A tryptophan sat on one of the target's helices, with a methionine beside it and an arginine a little farther along. That is our landmark on a core-binding (CB) domain-containing protein from Actinomycetes, of which we may be seeing just one domain. The binder was a nanobody. Every structure here was predicted, and the effect of each edit was inferred from those predictions rather than measured.

Here is the target: MQLLNLDKITLGMPGAWAGFLRDWDRTLRAGNYPETTRYNYLLAVAQLARYLGDRGPGGEEGTQDPVNVTKPQIEAFQAWMISSRSASTAVNKHKAMQQFFKWLAVDEGEIDRSPMEHVKQPRTSQKL

And here is the starting nanobody: EVQLVESGGGVVQPGRSLRLSCAASGFSFDKYNMHWVRQAPGKGLEWIGNIQVVDFAAYNPSLKSLVTISRDDSTNTLYLQMNSLRAEDTAIYYCARGPAFGTNSGNPGKLQSWGKGTLVTVSS

Here is the predicted structure of the unmutated complex.
């Protein structure tokens, strides 16, 4: 069984979300990204989509289409990942989302600017 | 017919560990997000966590250090591992099927099908 199963990752997604993730996988394959990197990237963005399907903070803008995702929606997802998993997990999801929305804005031209532009990476080691 | 059957409950001493199972039938288990929820005596429902179809689990922040959720799609079985059990962990533990899409971030009211539950009593 291969690690990356895009049909499983996109199961039940709105068509626009699934379509962009398939296009992004094609782009990553063309850039010779390893399967493990493509899996982690695609999974992280799929998890944002699934989170937004639950009507997270920031309204419904991005629930059907990644071109409508907002900064507050990303921040709510990041906070959820910290609280329900860990800060280090949230950092990994942050990095993947940063690459996806940069691709969507810069390479695909589907949005004018990335909603990640002013989203800060989670802090991971503040114990003092 | 969708069926979810929990097992593994019983009386355990504080500080011990316990693994609950949920046997699923009547649907394509590998296509659904699955959840654990508990209800302590006289209390409301408390979401424990879920696991997505791609084996990514998320937990109630108050419980995440004590529990682990896993799934085995080859045997249609959902698991809850609980560690360092305390008296306040006494509850009926339910497994539930979530919608195919959406994480159901701690909202038990969106869960579609429920098991009958298994009682865990943490007592000396």

Numbering runs sequentially along each chain, without an antibody scheme. At the start, the binder's CDR2 loop stretched from target Lys8 to Arg85, CDR3 lay around target Arg50, and framework Trp47 touched our landmark, Trp80. Each design was made from the best binder so far, which I'll call the template.

## Design 1: positions 59 and 104

With Tyr59 to His and Asn104 to Arg, predicted affinity fell sharply. Tyr59 had rested against target Arg85 and shared a backbone hydrogen bond with Ser84, while the backbone of binder Asn104 had bonded to target Asp54. The variant could not be placed reliably, so its contacts offered no explanation.

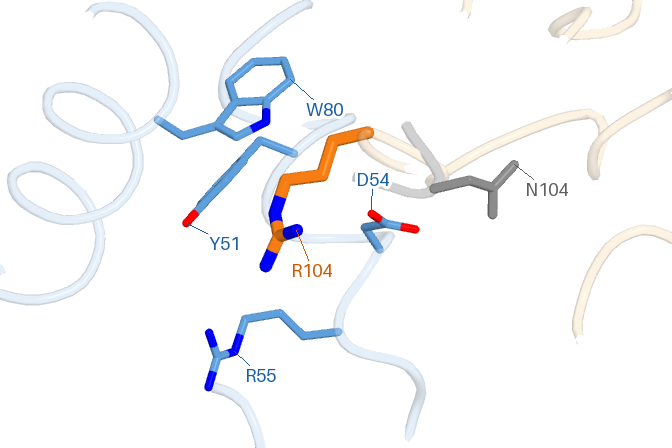
Asn104 to Arg, with the old side chain gray, the new one orange, and target Tyr51, Asp54, Arg55 and Trp80 blue. Here and below, any dashes link polar atoms that lie close in one sampled model; only those that persist from model to model count as bonds in the text.

## Design 2: positions 54 and 105

For this binder, Val54 to Thr with Ser105 to Phe helped predicted binding. Thr54 kept valine's contacts with target Ile9 and Leu43, though not Lys8. Phe105 traded a backbone hydrogen bond to target Asp54 for packing against Tyr51 and the stretch from Asp54 to Pro57. The ring may have buried more surface, but neither edit was tested alone. Both entered the template.

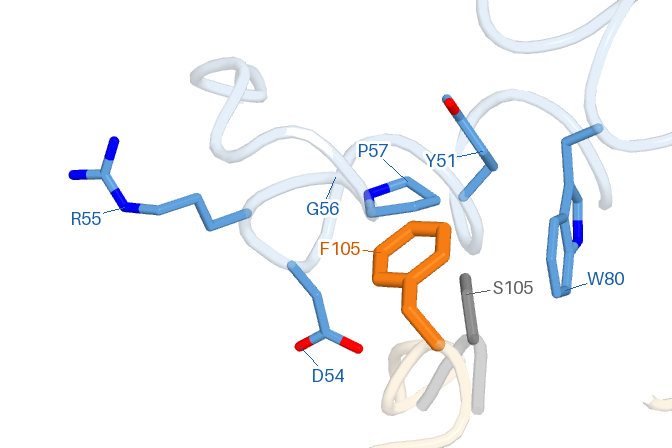
Ser105 to Phe, with target Tyr51, Asp54, Arg55, Pro57 and Trp80.

## Design 3: positions 31 and 59

In models of the complex, the variant with Lys31 to Ala and Tyr59 to Leu bound far less favorably than the template. Ala31 only grazed target Leu11, where lysine had packed. Leu59 kept the backbone bond to target Ser84 but lost Arg85, and contacts around target Trp80 shifted. Aromatic rings pair well with arginine's flat, charged end, so losing the ring was a plausible cause.

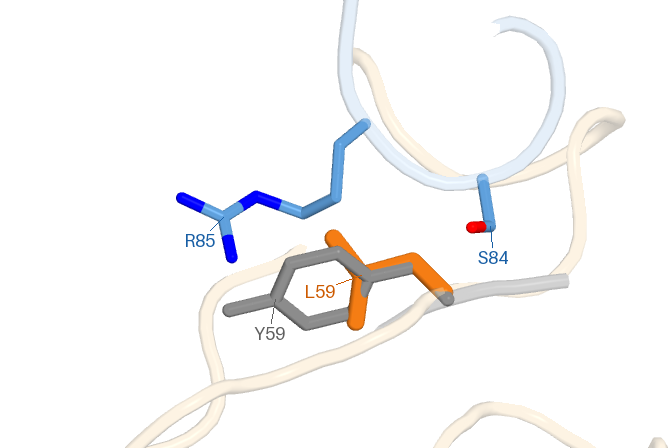
Tyr59 to Leu, with target Ser84 and Arg85.

## Design 4: positions 52 and 105

Binding-wise, the variant with Gln52 to Arg and Phe105 to Lys was predicted to be severely impaired. Gln52 had brushed target Gln47 and Arg50, and Phe105 had covered the patch around target Arg55. New positive charges near those arginines might have been repelled, but without a dependable placement that remained a guess.

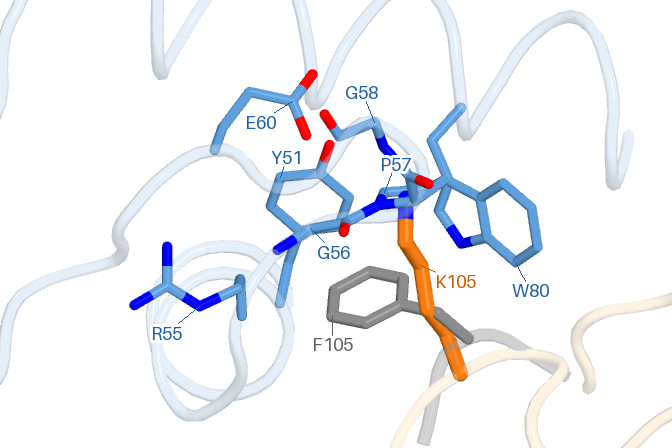
Phe105 to Lys, laid onto the template's pose, with target Tyr51, Arg55, Pro57, Glu60 and Trp80.

## Design 5: position 31

With Lys31 to Ser, computed affinity stayed about where it was. Most of the contact with target Leu11 disappeared, while the backbone of binder Asp30 gained a hydrogen bond to target Lys8. The lysine seemed dispensable, which pointed toward Tyr59 as the costly loss in design 3. The template kept Lys31.

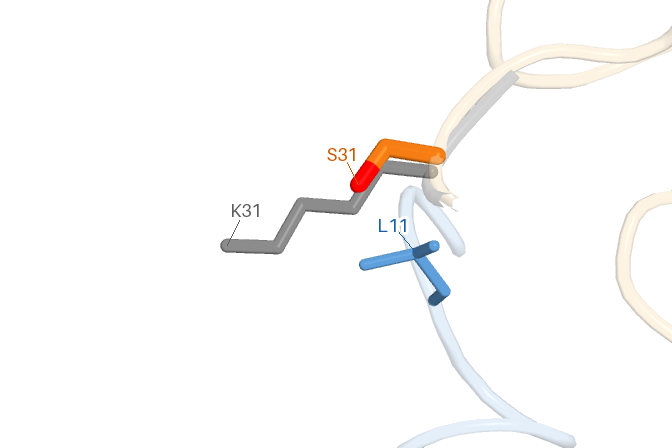
Lys31 to Ser, with target Leu11.

## Design 6: position 58

Ala58 to Phe helped binding in the predictions. Alanine had scarcely reached target Trp80, Ser84 and Arg85, whereas phenylalanine settled against Trp80 and Met81. Tryptophan and methionine are good partners for an aromatic ring, so it probably filled an underused hydrophobic patch. Nearby, binder Pro61 gained contact with target Trp80, while binder Phe105 left target Arg55 and Pro57. This became the template.

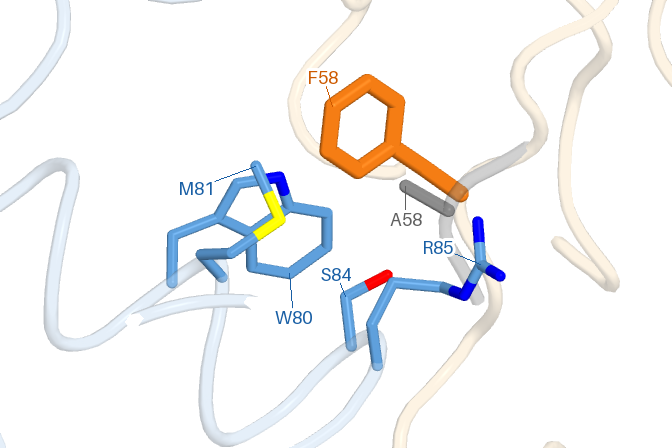
Ala58 to Phe, with target Trp80, Met81, Ser84 and Arg85.

## Design 7: position 30

In the modelled complex, the Asp30 to Ser variant bound about as favorably as the template. Aspartate had only skimmed target Lys8, and serine made no lasting contact, so the negative charge apparently contributed little. The edit was not kept.

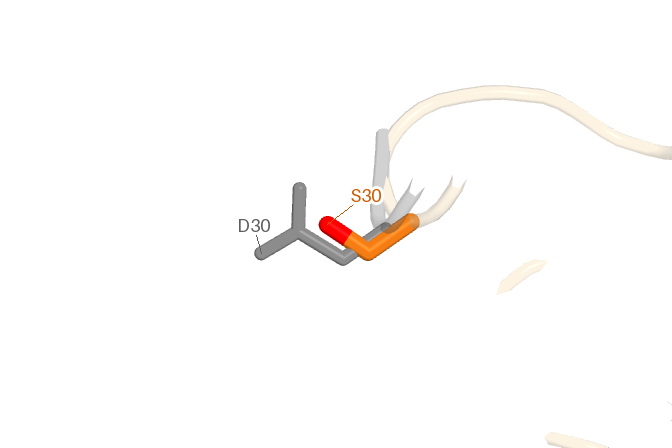
Asp30 to Ser, with no target residue close enough to draw.

## Design 8: positions 98 and 103

The variant with Gly98 to Ser and Thr103 to Gly showed improved predicted binding. Position 98 had no stable target contact before or after, and position 103 bonded to target Asp54 through its backbone either way. Binder Phe101 newly reached target Thr63. CDR3 may have settled differently, but the edited residues' contacts did not explain the gain. Both edits joined the template.

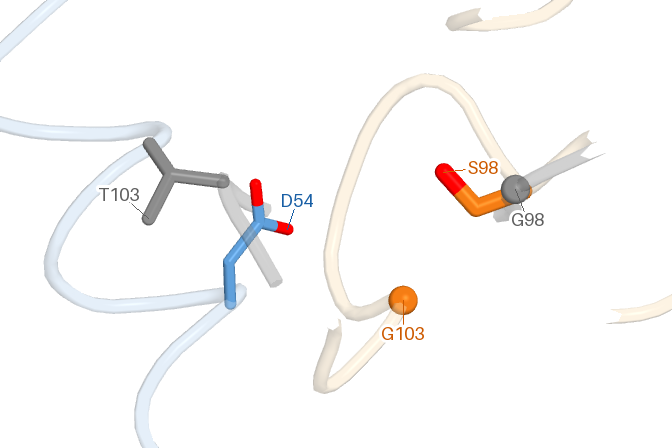
Thr103 to Gly and Gly98 to Ser, with the old binder laid onto the new pose and target Asp54 drawn.

## Design 9: positions 59 and 103

With Tyr59 to Asn and Gly103 to Ala, expected affinity dropped steeply. Asn59 lost both the packing against target Arg85 and the hydrogen bond to Ser84. Ala103 lost the bond to target Asp54, and binder Lys64 gave up some contacts with target Ser83 and Arg85. Two regions loosened together, so either edit could have been responsible.

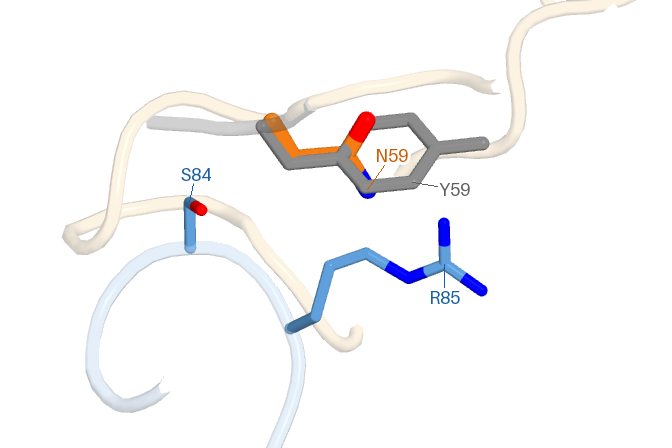
Tyr59 to Asn, with target Ser84 and Arg85.

## Design 10: position 106

For this binder, Gly106 to Ala was predicted to be roughly binding-neutral. Glycine had made only glancing contact with target Arg55, and alanine held none, as one might expect at the interface's edge. The template stayed as it was.

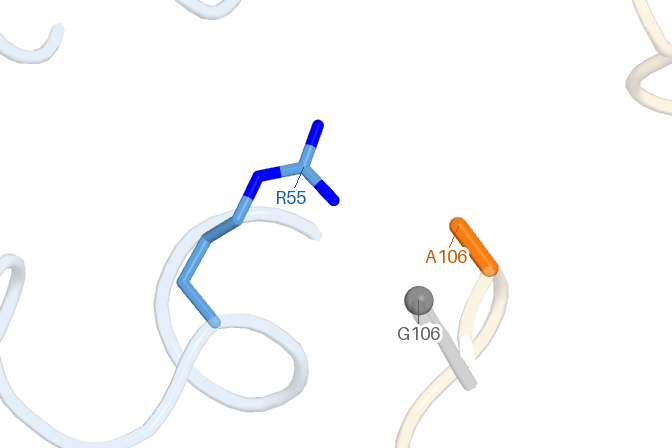
Gly106 to Ala, with target Arg55.

## Design 11: position 105

In the computed complex, the Phe105 to Glu variant bound about as favorably as the template. By now phenylalanine lay against target Asp54 and Trp80. Glutamate kept only Asp54, putting two negative charges close together. Perhaps solvent softened that repulsion. The ring appeared unnecessary in this template, though it was retained.

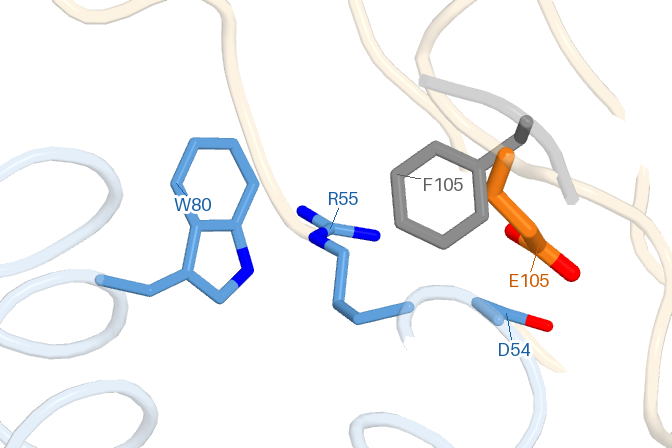
Phe105 to Glu, with target Asp54, Arg55 and Trp80.

## Design 12: positions 59 and 101

Binding-wise, the variant with Tyr59 to Leu and Phe101 to Val was impaired in the predictions. Leu59 again kept its bond to target Ser84 and lost Arg85. Val101 still touched target Gly12, Met13, Arg50 and Gly53, but no longer Pro14, Ala49 or Thr63. Both smaller side chains covered less of the target, and the cost could not be divided between them.

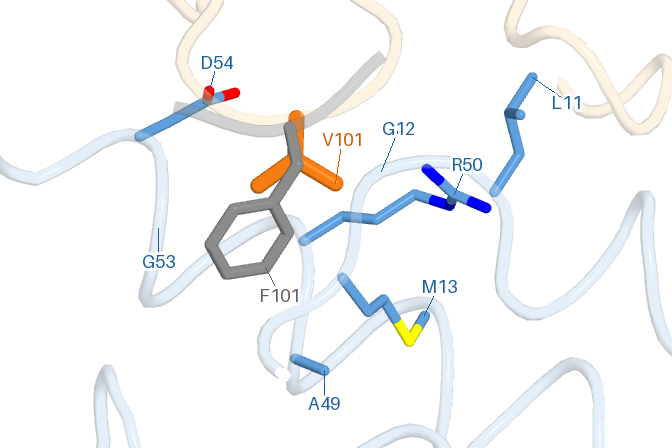
Phe101 to Val, with target Gly12, Met13, Ala49, Arg50 and Gly53.

## Design 13: positions 53 and 105

With Val53 to Thr and Phe105 to Glu, modelled affinity held about level. Thr53 lost most of valine's contact with target Leu11. Glu105 again sat beside target Asp54, which gained a hydrogen bond from the backbone of binder Asn104. Since Glu105 alone had been neutral, threonine also seemed tolerated. Neither edit was carried forward.

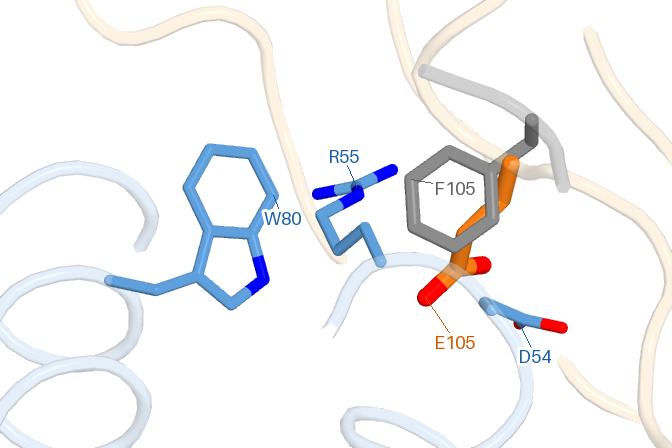
Phe105 to Glu, shown with target Asp54, Arg55 and Trp80.

## Design 14: positions 54 and 56

Thr54 to Ile with Phe56 to Val greatly hindered predicted binding. Like threonine in this template, Ile54 touched target Lys8, Ile9 and Leu43. Phe56 had spanned target Gln47, Met81, Arg85 and Lys93, whereas valine reached only Leu43 and Gln47. Binder Tyr59 also lost target Arg85, which now met binder Phe58. The missing ring seemed the likelier cause, though isoleucine may have contributed.

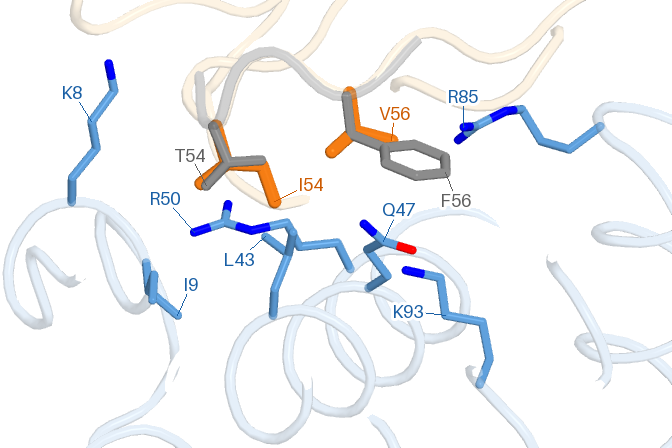
Thr54 to Ile and Phe56 to Val, with target Lys8, Ile9, Leu43, Gln47, Arg85 and Lys93.

## Design 15: positions 31 and 54

In models of the complex, the variant with Lys31 to Asn and Thr54 to Ile bound less favorably than the template. Asn31 maintained contact with target Leu11, and Ile54 added target Tyr39, while binder Phe101 lost target Thr63. Because position 31 had tolerated serine, suspicion fell on isoleucine, perhaps too bulky here despite its extra contact.

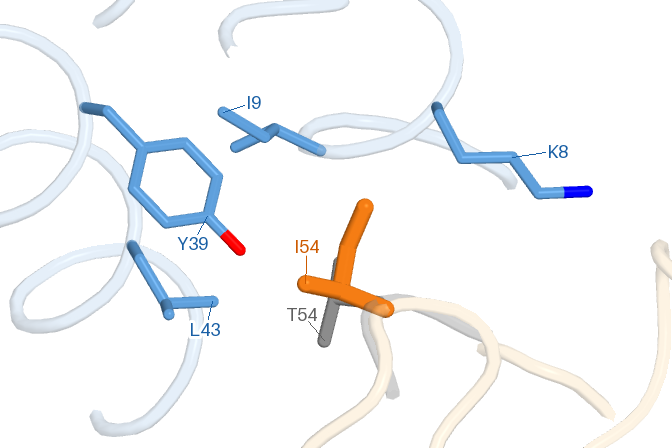
Thr54 to Ile, with target Lys8, Ile9, Tyr39 and Leu43.

## Design 16: positions 101 and 105

For the variant with Phe101 to Trp and Phe105 to Glu, predicted binding was essentially unchanged. Trp101 covered the same target residues as phenylalanine except Thr63, and Glu105 again kept target Asp54 without Trp80. The site around target Met13 apparently accepted a larger ring. Neither edit was adopted.

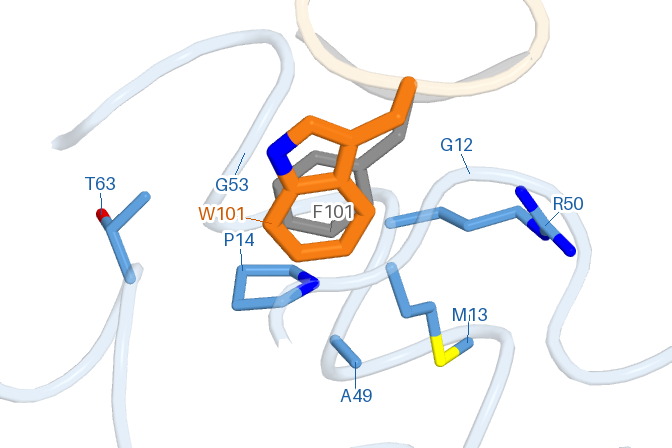
Phe101 to Trp, with target Gly12, Met13, Pro14, Ala49, Arg50, Gly53 and Thr63.

## Design 17: positions 56 and 57

With Phe56 to Leu and Ala57 to Lys, predicted affinity fell a long way. Leu56 retained only target Gln47. Lys57 preserved the backbone bond to target Arg85, but binder Thr54 lost target Lys8 and Ile9, and binder Tyr59 lost its bond to target Ser84. As with valine, an aliphatic side chain seemed a poor substitute for the ring, although added positive charge near target Arg85 could also have hurt.

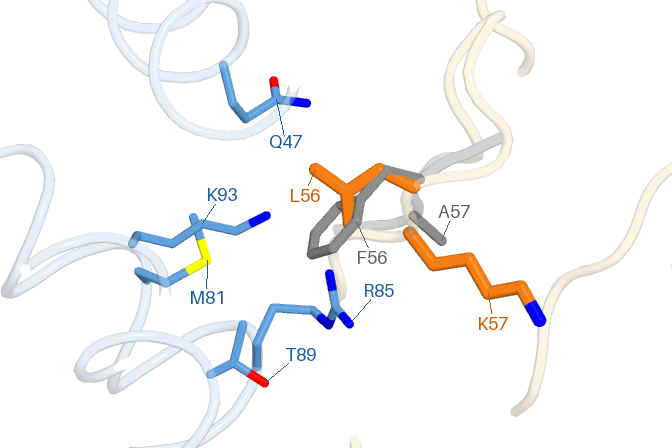
Phe56 to Leu and Ala57 to Lys, with target Gln47, Met81, Arg85, Thr89 and Lys93.

## What the predictions favored

The best overall was design 8, predicted to bind far better than the start, with a confidently modelled interface. It carried Val54 to Thr, Ala58 to Phe, Gly98 to Ser, Thr103 to Gly and Ser105 to Phe.

Here is its sequence: EVQLVESGGGVVQPGRSLRLSCAASGFSFDKYNMHWVRQAPGKGLEWIGNIQVTDFAFYNPSLKSLVTISRDDSTNTLYLQMNSLRAEDTAIYYCARSPAFGGNFGNPGKLQSWGKGTLVTVSS

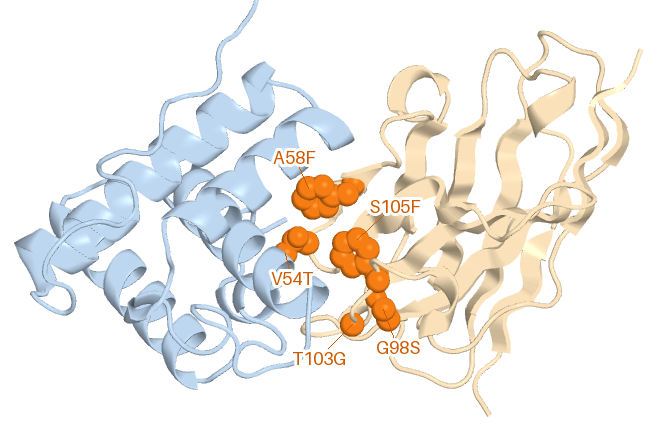
The final complex, with the target pale blue, the binder pale orange, and side chains that differ from the start as orange spheres.

So what did this target want? Above all, the predictions favored aromatic side chains in CDR2: Phe56 among target Gln47, Met81, Arg85 and Lys93, Phe58 against target Trp80 and Met81, and Tyr59 against target Arg85. Only the gain from Phe58 was isolated, but every design that replaced Phe56 or Tyr59 fared worse, always alongside another edit. Hydrogen bonds from the binder's Ala57 and Tyr59 backbones, and from Lys64, supported this cluster.

In CDR3, they favored phenylalanine or tryptophan at 101, between target Met13 and Arg50, and a backbone able to hydrogen-bond to target Asp54, with Ser98 and Gly103 favored as a pair. Against target Ile9 and Leu43, threonine was the best-supported choice at binder position 54. Binder positions 30, 31, 53, 105 and 106 each tolerated at least one substitution.

The things to avoid, on the evidence of paired edits, were giving up the rings at binder positions 56, 59 and 101, enlarging positions 54 or 103, and adding positive charge facing this arginine-rich site. Every design that introduced a lysine or arginine was predicted to bind far worse, although charge alone was never shown to be the cause.